Client: The target is subunit 21 of Mediator, the RNA polymerase II coactivator complex, from Malassezia, or possibly one domain of it. I also have a 73-residue minibinder.

Target: MEPITELEDSLDTLLKVMASAIAYLSRKSGHKQVNQEVPLTTLGNTEGLSEDVLASNREELIEDLISQAKDVEQRISDLSLASVKEDAQMEEIVSLEKELHAANQDYQQALDDANALSAKLRDVLMQLTQDRHTARQVLEQA

Starting binder: SDDDEAIRGLFASLAFVRTFLRAFREILHRLDDDGDDDVLEELLEFFLEFPEAVEELRAFIRRIRRDRRRRDA

Predicted complex (target, then binder):
Amino acid sequence: MEPITELEDSLDTLLKVMASAIAYLSRKSGHKQVNQEVPLTTLGNTEGLSEDVLASNREELIEDLISQAKDVEQRISDLSLASVKEDAQMEEIVSLEKELHAANQDYQQALDDANALSAKLRDVLMQLTQDRHTARQVLEQA
Amino acid sequence: SDDDEAIRGLFASLAFVRTFLRAFREILHRLDDDGDDDVLEELLEFFLEFPEAVEELRAFIRRIRRDRRRRDA
Repeated sequence: MEPITELEDSLDTLLKVMASAIAYLSRKSGHKQVNQEVPLTTLGNTEGLSEDVLASNREELIEDLISQAKDVEQRISDLSLASVKEDAQMEEIVSLEKELHAANQDYQQALDDANALSAKLRDVLMQLTQDRHTARQVLEQA
Repeated sequence: SDDDEAIRGLFASLAFVRTFLRAFREILHRLDDDGDDDVLEELLEFFLEFPEAVEELRAFIRRIRRDRRRRDA
């Protein structure tokens, strides 16, 4: 199977796990309420069980999300050189990687405040969105 | 060339998604440790934005595949 097709499949899987996470986390409307009334009435399944089961399900869901996100990241890294001519496009990729590595180093040591990271990521996203806009003009010329 | 621009767009979109997912994973680690409502709210914002990024990435992939098929035919 082509690596890009495998990436698309892994993205679909991640979207499904995210949708499940949204449904689960939306059910936790009350903050710091650990003593929930569990709706066991309909099914005797794992989701209708005690607060310990709900905490275990949350932990499992978070681990699944992390695992799927890592898989997508790895597939993107594996694509970066194989599908691009190395000359000019490699230099642009290396520049993006350099910015990402600098952000990641600060990120791993001092991830106390997602706001600072979000601001830096917004700047990167603006740059990438501009580059994508230019590339879309090429797509529309076909 | 036109192929270079489409490929550049694909890699900009890939870099965006990878950067997004790294930030997402770090927020998930914070949620696992701390379960704070502020962290949860940041996470939900990521869930809302990600599908649009995936759709744009798919559009670039479909375009490049179509251009390849036209050349090979």

What is the site like?

Consultant: It is a helical surface, with hydrophobic target residues such as L14, M18, I22, I62 and I76 bordered by charged ones. Two binder helices lie along it. All structures and outcomes here are predictions, with no binding measurements behind them. Each mutant is compared with the template, the best binder so far.

Client: What do the binder mutations L28G and R65K do?

Consultant: In helix 1, L28 rests against target I62, L65 and I66. In helix 2, R65 hydrogen-bonds to target T5 and forms a salt bridge with E8. The pair is predicted to be strongly deleterious, and no reliable complex emerges. Glycine removes a hydrophobic side chain and lysine offers fewer hydrogen bonds, so either could be responsible.

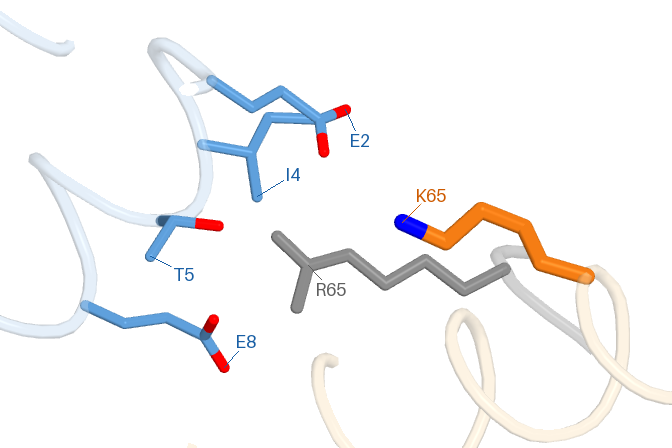
R65K beside target E2, I4, T5 and E8, with the old side chain gray, the new one orange and target residues blue. In every panel, a dashed line is a polar contact in that particular model; some don't hold up in repeat predictions, and the text doesn't count them.

Client: And F24I with F47L?

Consultant: F24, in helix 1, contacts target M18 and L65, while F47, in helix 2, covers M18, A21, I22 and L25. This mutant outperforms the template in silico and replaces it. The binder shifts: I24 only grazes M18, L47 keeps M18 and I22, and binder L44 and L48 also reach I22. Binder H29 and D32 loosen from target I66 and I62. Smaller side chains may let helix 2 settle closer, though neither mutation is isolated.

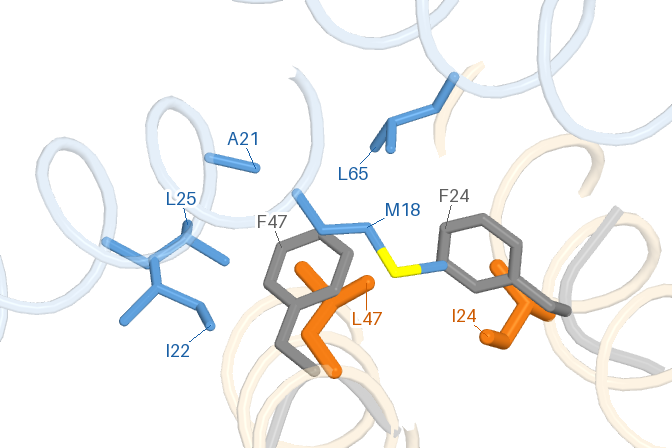
F24I and F47L with target M18, A21, I22, L25 and L65.

Client: How about E42I and F46E, in helix 2?

Consultant: E42 brushes target T129, and F46 leans on target L125. The predicted effect is strongly negative, leaving the binder's placement uncertain. Replacing an aromatic ring with a charge may cost packing against the target or within the binder.

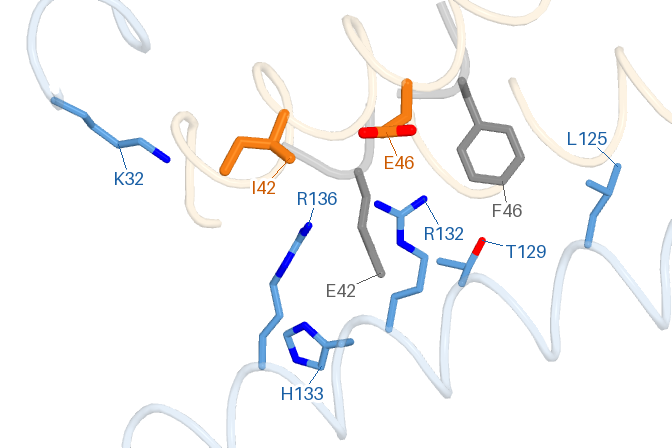
E42I and F46E near target L125, T129 and R132.

Client: What happens with I27P and E45D?

Consultant: Neither I27 in helix 1 nor E45 in helix 2 has a lasting target contact. The mutant is far inferior by the score. The new residues make none either, but the binder moves, its L21 losing target E73 and its R25 losing A69. Proline probably distorts helix 1, and aspartate also suits helices less than glutamate.

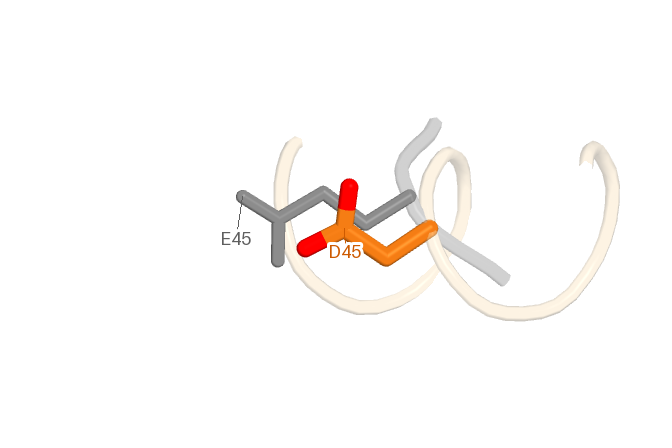
E45D, with no target residue near enough to draw.

Client: Suppose L28G is paired with E41D?

Consultant: L28 lies against target I62, L65 and I66, whereas E41 has no steady partner. This is predicted to be very damaging. In the shifted complex G28 hardly reaches I62, although D41 hydrogen-bonds to target S29 and binder I24 meets L65. Both glycine mutants fare poorly, which suggests that the leucine matters.

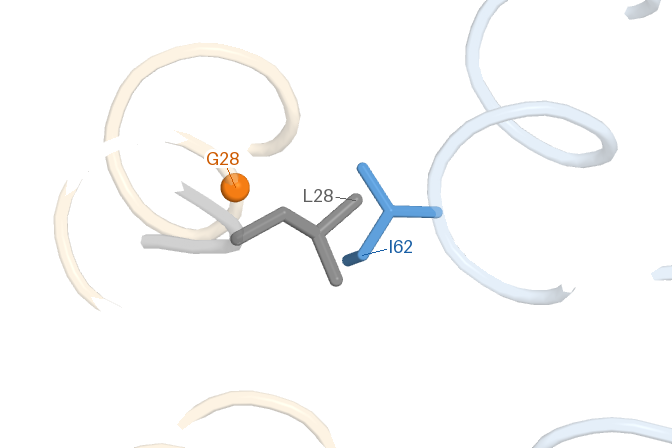
L28G beside target I62.

Client: What of F50Y and I61V?

Consultant: Both are in helix 2, F50 against target L14, L15 and M18, and I61 against I4 and E8. The mutant underperforms badly in silico, with no dependable binding mode. Tyrosine may push a hydroxyl into a nonpolar patch, and valine may fall short of its partners.

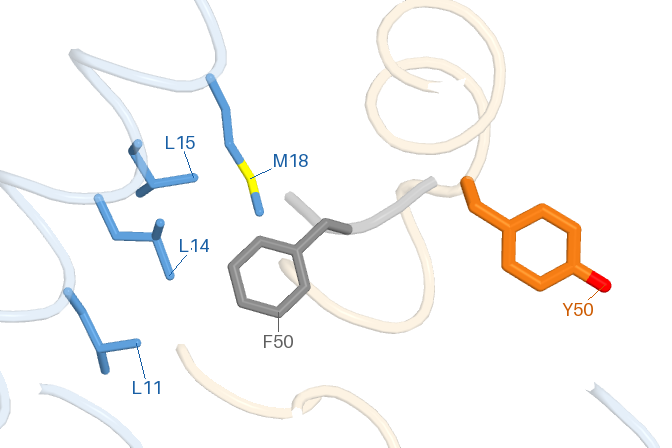
F50Y among target L11, L14, L15 and M18.

Client: And D32L with L40Q?

Consultant: D32, in helix 1, skims target I62, and L40, in helix 2, skims target L25 and R58. The change is predicted to be beneficial, so this becomes the template, retaining I24 and L47. After a shift, L32 sits against target E59 and I62, and Q40 against L25. Leucine plausibly extends the hydrophobic contact and removes an acid near E59, while glutamine may suit a partly exposed edge. The credit cannot be divided.

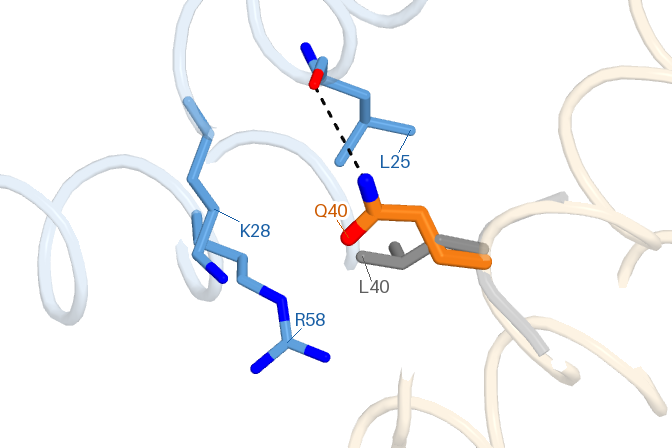
L40Q near target L25, K28 and R58.

Client: What do L21E and E42R bring?

Consultant: L21, in helix 1, nestles among target L14, A69, V72 and E73, while E42 now has no regular contact. The mutant is much inferior by the score, and no convincing complex forms. A likely reason is a carboxylate buried in a mostly hydrophobic pocket, next to the acidic E73.

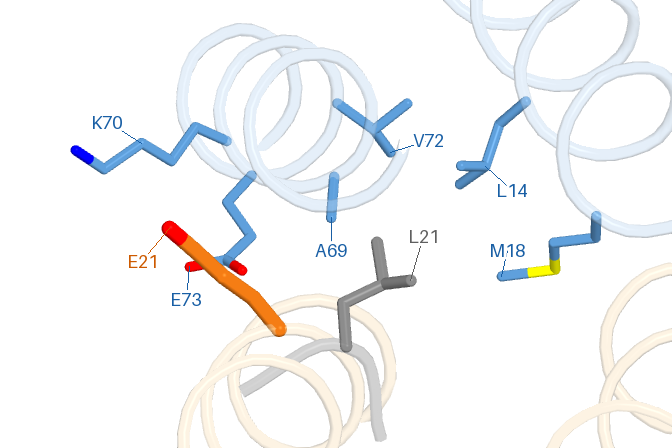
L21E with target L14, A69, V72 and E73.

Client: How do D4Y and T19A fare, in helix 1?

Consultant: D4 just reaches target L96, and T19 just reaches N115. Together the mutations are predicted to be neutral, and the template stays. With the binder shifted, Y4 meets target M90 and V94, binder F11 gains S83, and A19 has no steady partner. These peripheral contacts seem to add little overall.

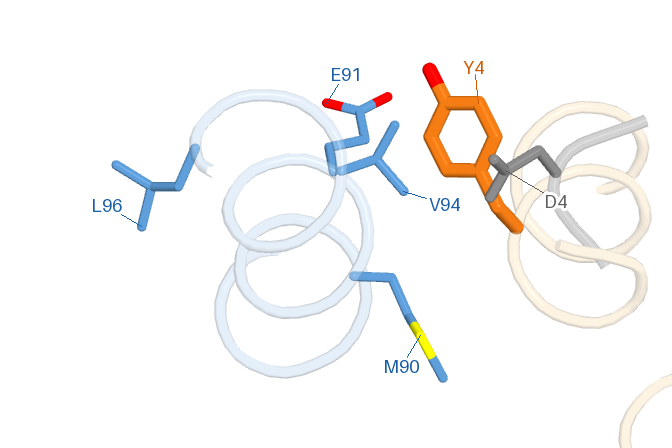
D4Y near target M90, E91, V94 and L96.

Client: What about L21A and R68A?

Consultant: L21 fills the pocket of target L14, A69, V72 and E73, and R68 makes no consistent contact. Here the predicted effect is heavily negative. A21 retains only A69, and A68 grazes target M1. As the binder moves, its R22 gains target E73, but its F50 loses L15. Alanine probably leaves the pocket underfilled.

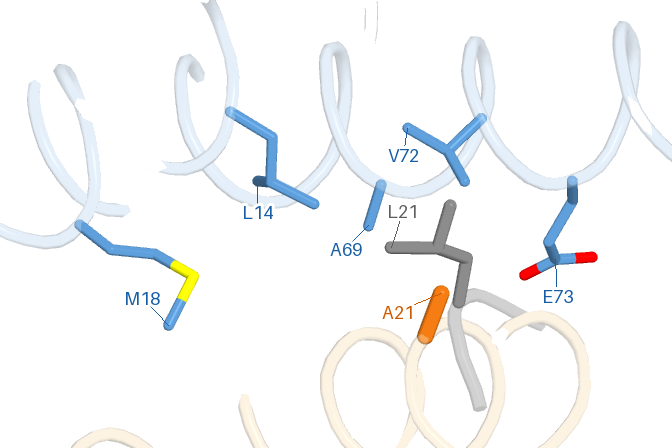
L21A facing target L14, M18, A69, V72 and E73.

Client: And A15P with L44E?

Consultant: A15, in helix 1, lightly touches target L111, and L44, in helix 2, covers target I22 and L25. The combination is predicted to be severely damaging, with the docking left unresolved. Proline could kink the helix, and glutamate puts a charge against hydrophobic residues. Either might suffice.

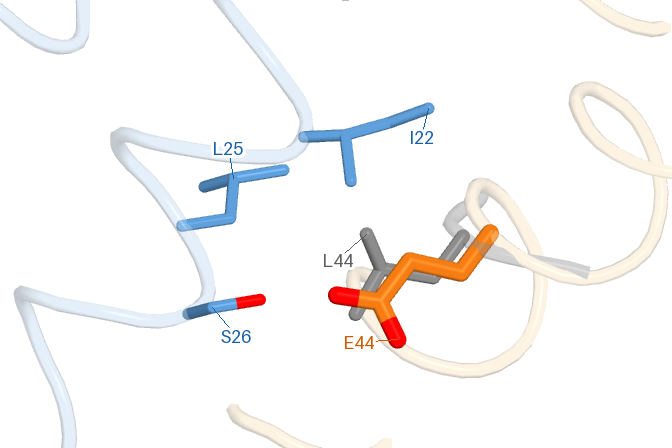
L44E beside target I22, L25 and S26.

Client: What follows from L31R and Q40K?

Consultant: L31, in helix 1, contacts target R58 and I62, and Q40 contacts target L25. In silico, the mutant underperforms by a wide margin. The binder shifts, R31 finds no stable partner, and K40 keeps L25 but lies near target K28. Lost packing and repulsion from this basic edge are both plausible causes.

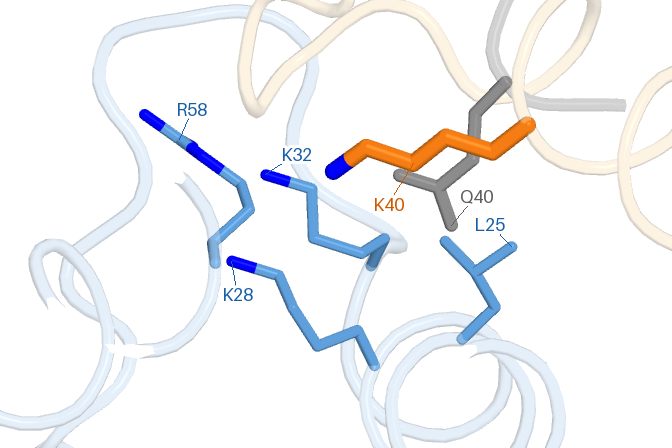
Q40K near target L25, K28, K32 and R58.

Client: How about A15L and V54A?

Consultant: A15 has its marginal contact with target L111, while V54, in helix 2, sits on target L11 and L15. The mutant is inferior by the score. In a shifted arrangement, the new leucine engages L111, and A54 still reaches both partners. The contacts do not explain the decline, though alanine may fill the space less well.

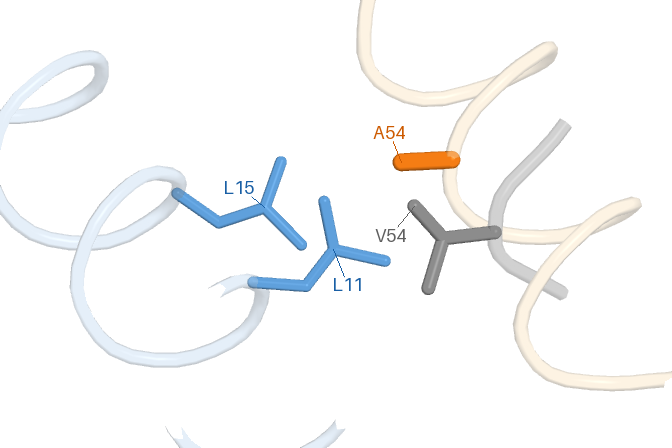
V54A against target L11 and L15.

Client: And A12Q with L14Y, in helix 1?

Consultant: A12 has no persistent contact, and binder L14 lies against target I76 and L79. The predicted effect is negative. Q12 remains unengaged, Y14 keeps both partners, and the binder moves, its R22 gaining a backbone hydrogen bond with target E73. No lost contact accounts for this, but tyrosine may be too bulky or polar here.

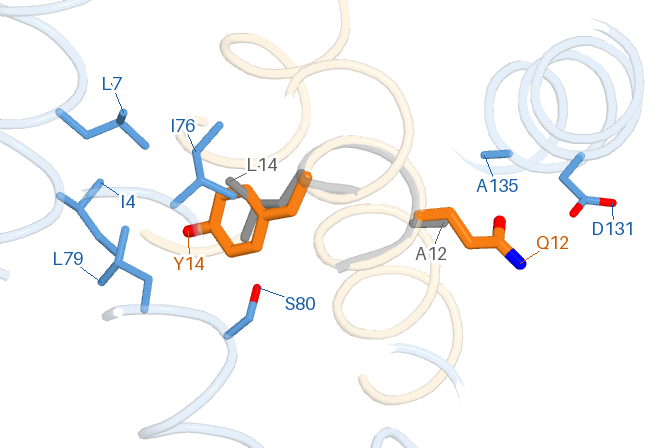
A12Q and L14Y, with target residues including I76, L79 and S80.

Client: What do L21M and L32V do?

Consultant: L21 touches target L14, A69, V72 and E73, and L32 touches E59 and I62. These mutations are predicted to be highly deleterious. The binder repositions, M21 loses E73, and V32 keeps only a faint contact with I62. Flexible methionine may fit less snugly, while valine is shorter and less favorable in a helix.

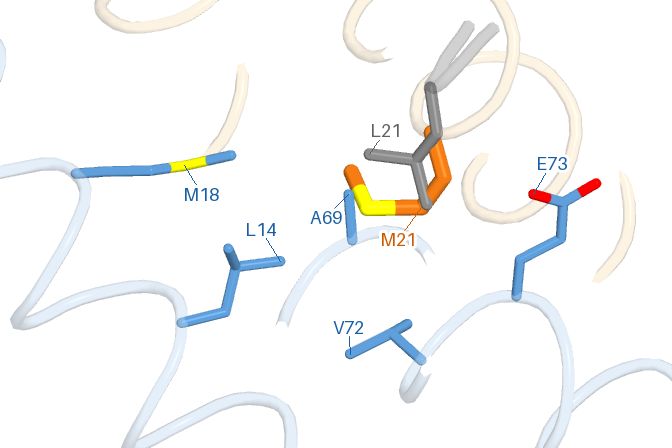
L21M among target L14, M18, A69, V72 and E73.

Client: And if L21M comes with L28H?

Consultant: L21 occupies that same pocket, and L28 covers target I62, L65 and I66. The mutant falls far behind, underperforming in silico with no trustworthy placement. Histidine is probably too polar for that patch, although methionine, present in two poor mutants, may contribute.

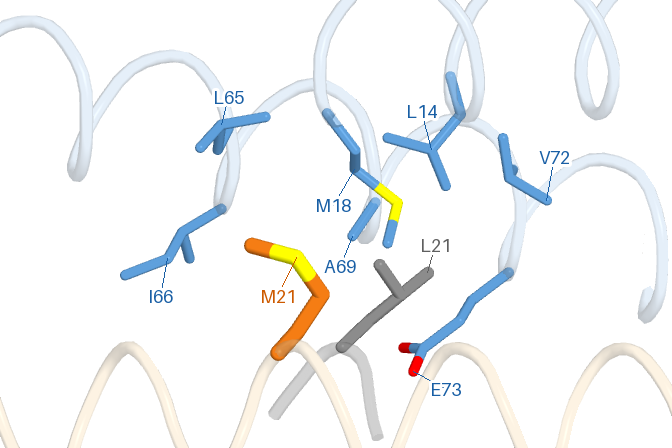
L21M with target L14, M18, A69, V72 and E73 among its neighbors.

Client: What about E49Y and R68Y, in helix 2?

Consultant: Neither original residue holds a target contact. The pair is predicted to be tolerated, with no clear gain, so the template is kept. Y49 stays free, while Y68 lies against target K85, A88 and Q89. That outlying, largely polar surface may offer a ring little reward.

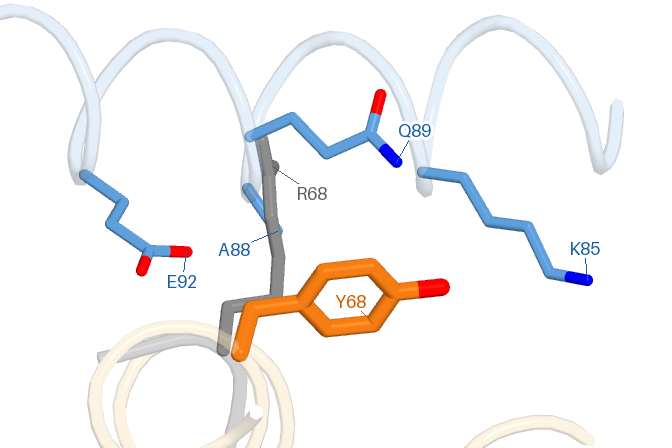
R68Y near target K85, A88, Q89 and E92.

Client: And L28Y with R58K?

Consultant: L28 rests on target I62, L65 and I66, and binder R58, in helix 2, forms a salt bridge with target D12. By the score this is greatly inferior, and the complex is poorly defined. Tyrosine may crowd the patch, and lysine may pair less well with D12.

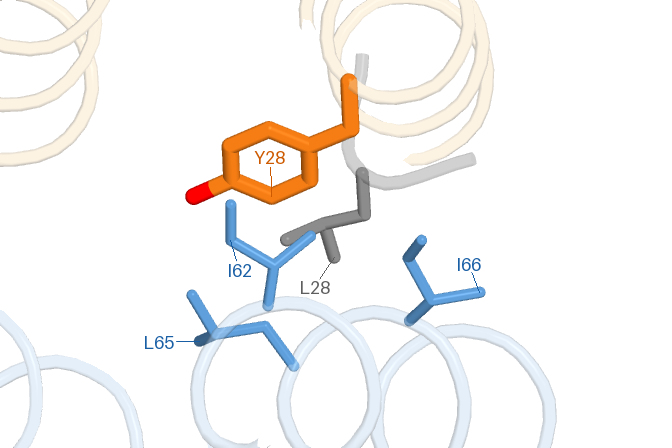
L28Y facing target I62, L65 and I66.

Client: Which design is best overall?

Consultant: The template carrying F24I, F47L, D32L and L40Q. It is far superior to the start by the score, and its interface is confidently predicted.

Final binder: SDDDEAIRGLFASLAFVRTFLRAIREILHRLLDDGDDDVQEELLEFLLEFPEAVEELRAFIRRIRRDRRRRDA

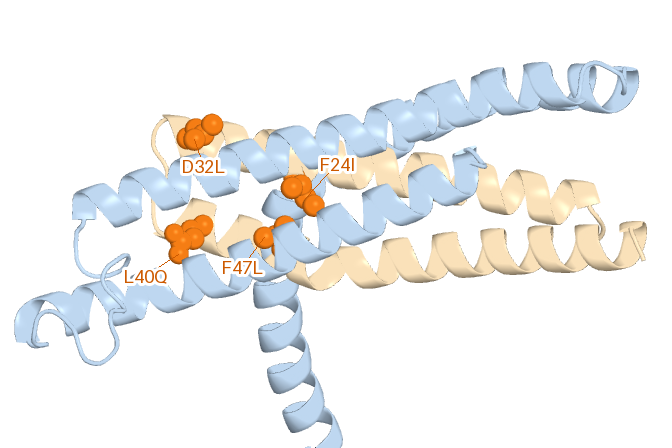
The final complex, target pale blue and binder pale orange, with side chains that differ from the start as orange spheres.

Client: So what does this target want from a binder?

Consultant: The predictions favor two intact helices presenting mostly aliphatic side chains, though paired mutations make each position's role an inference. In helix 1, that means leucine at 14 for target I76 and L79, at 21 for the pocket around V72, and at 28, 31 and 32 around I62. In helix 2, it means L44 and L47 over target I22, F50 over L14, L15 and M18, V54 over L11, and I61 over I4. Isoleucine at 24 with leucine at 47 is preferred to two phenylalanines.

At the rim, the favored design has uncharged Q40, and arginines at 25, 58 and 65 pairing with target E73, D12 and E8. The predictions disfavor helix prolines, charged or polar groups in the hydrophobic patches, positive charges near target K28 and R58, and shrinking or enlarging the central leucines. Extra tyrosines at the periphery bring no clear predicted gain.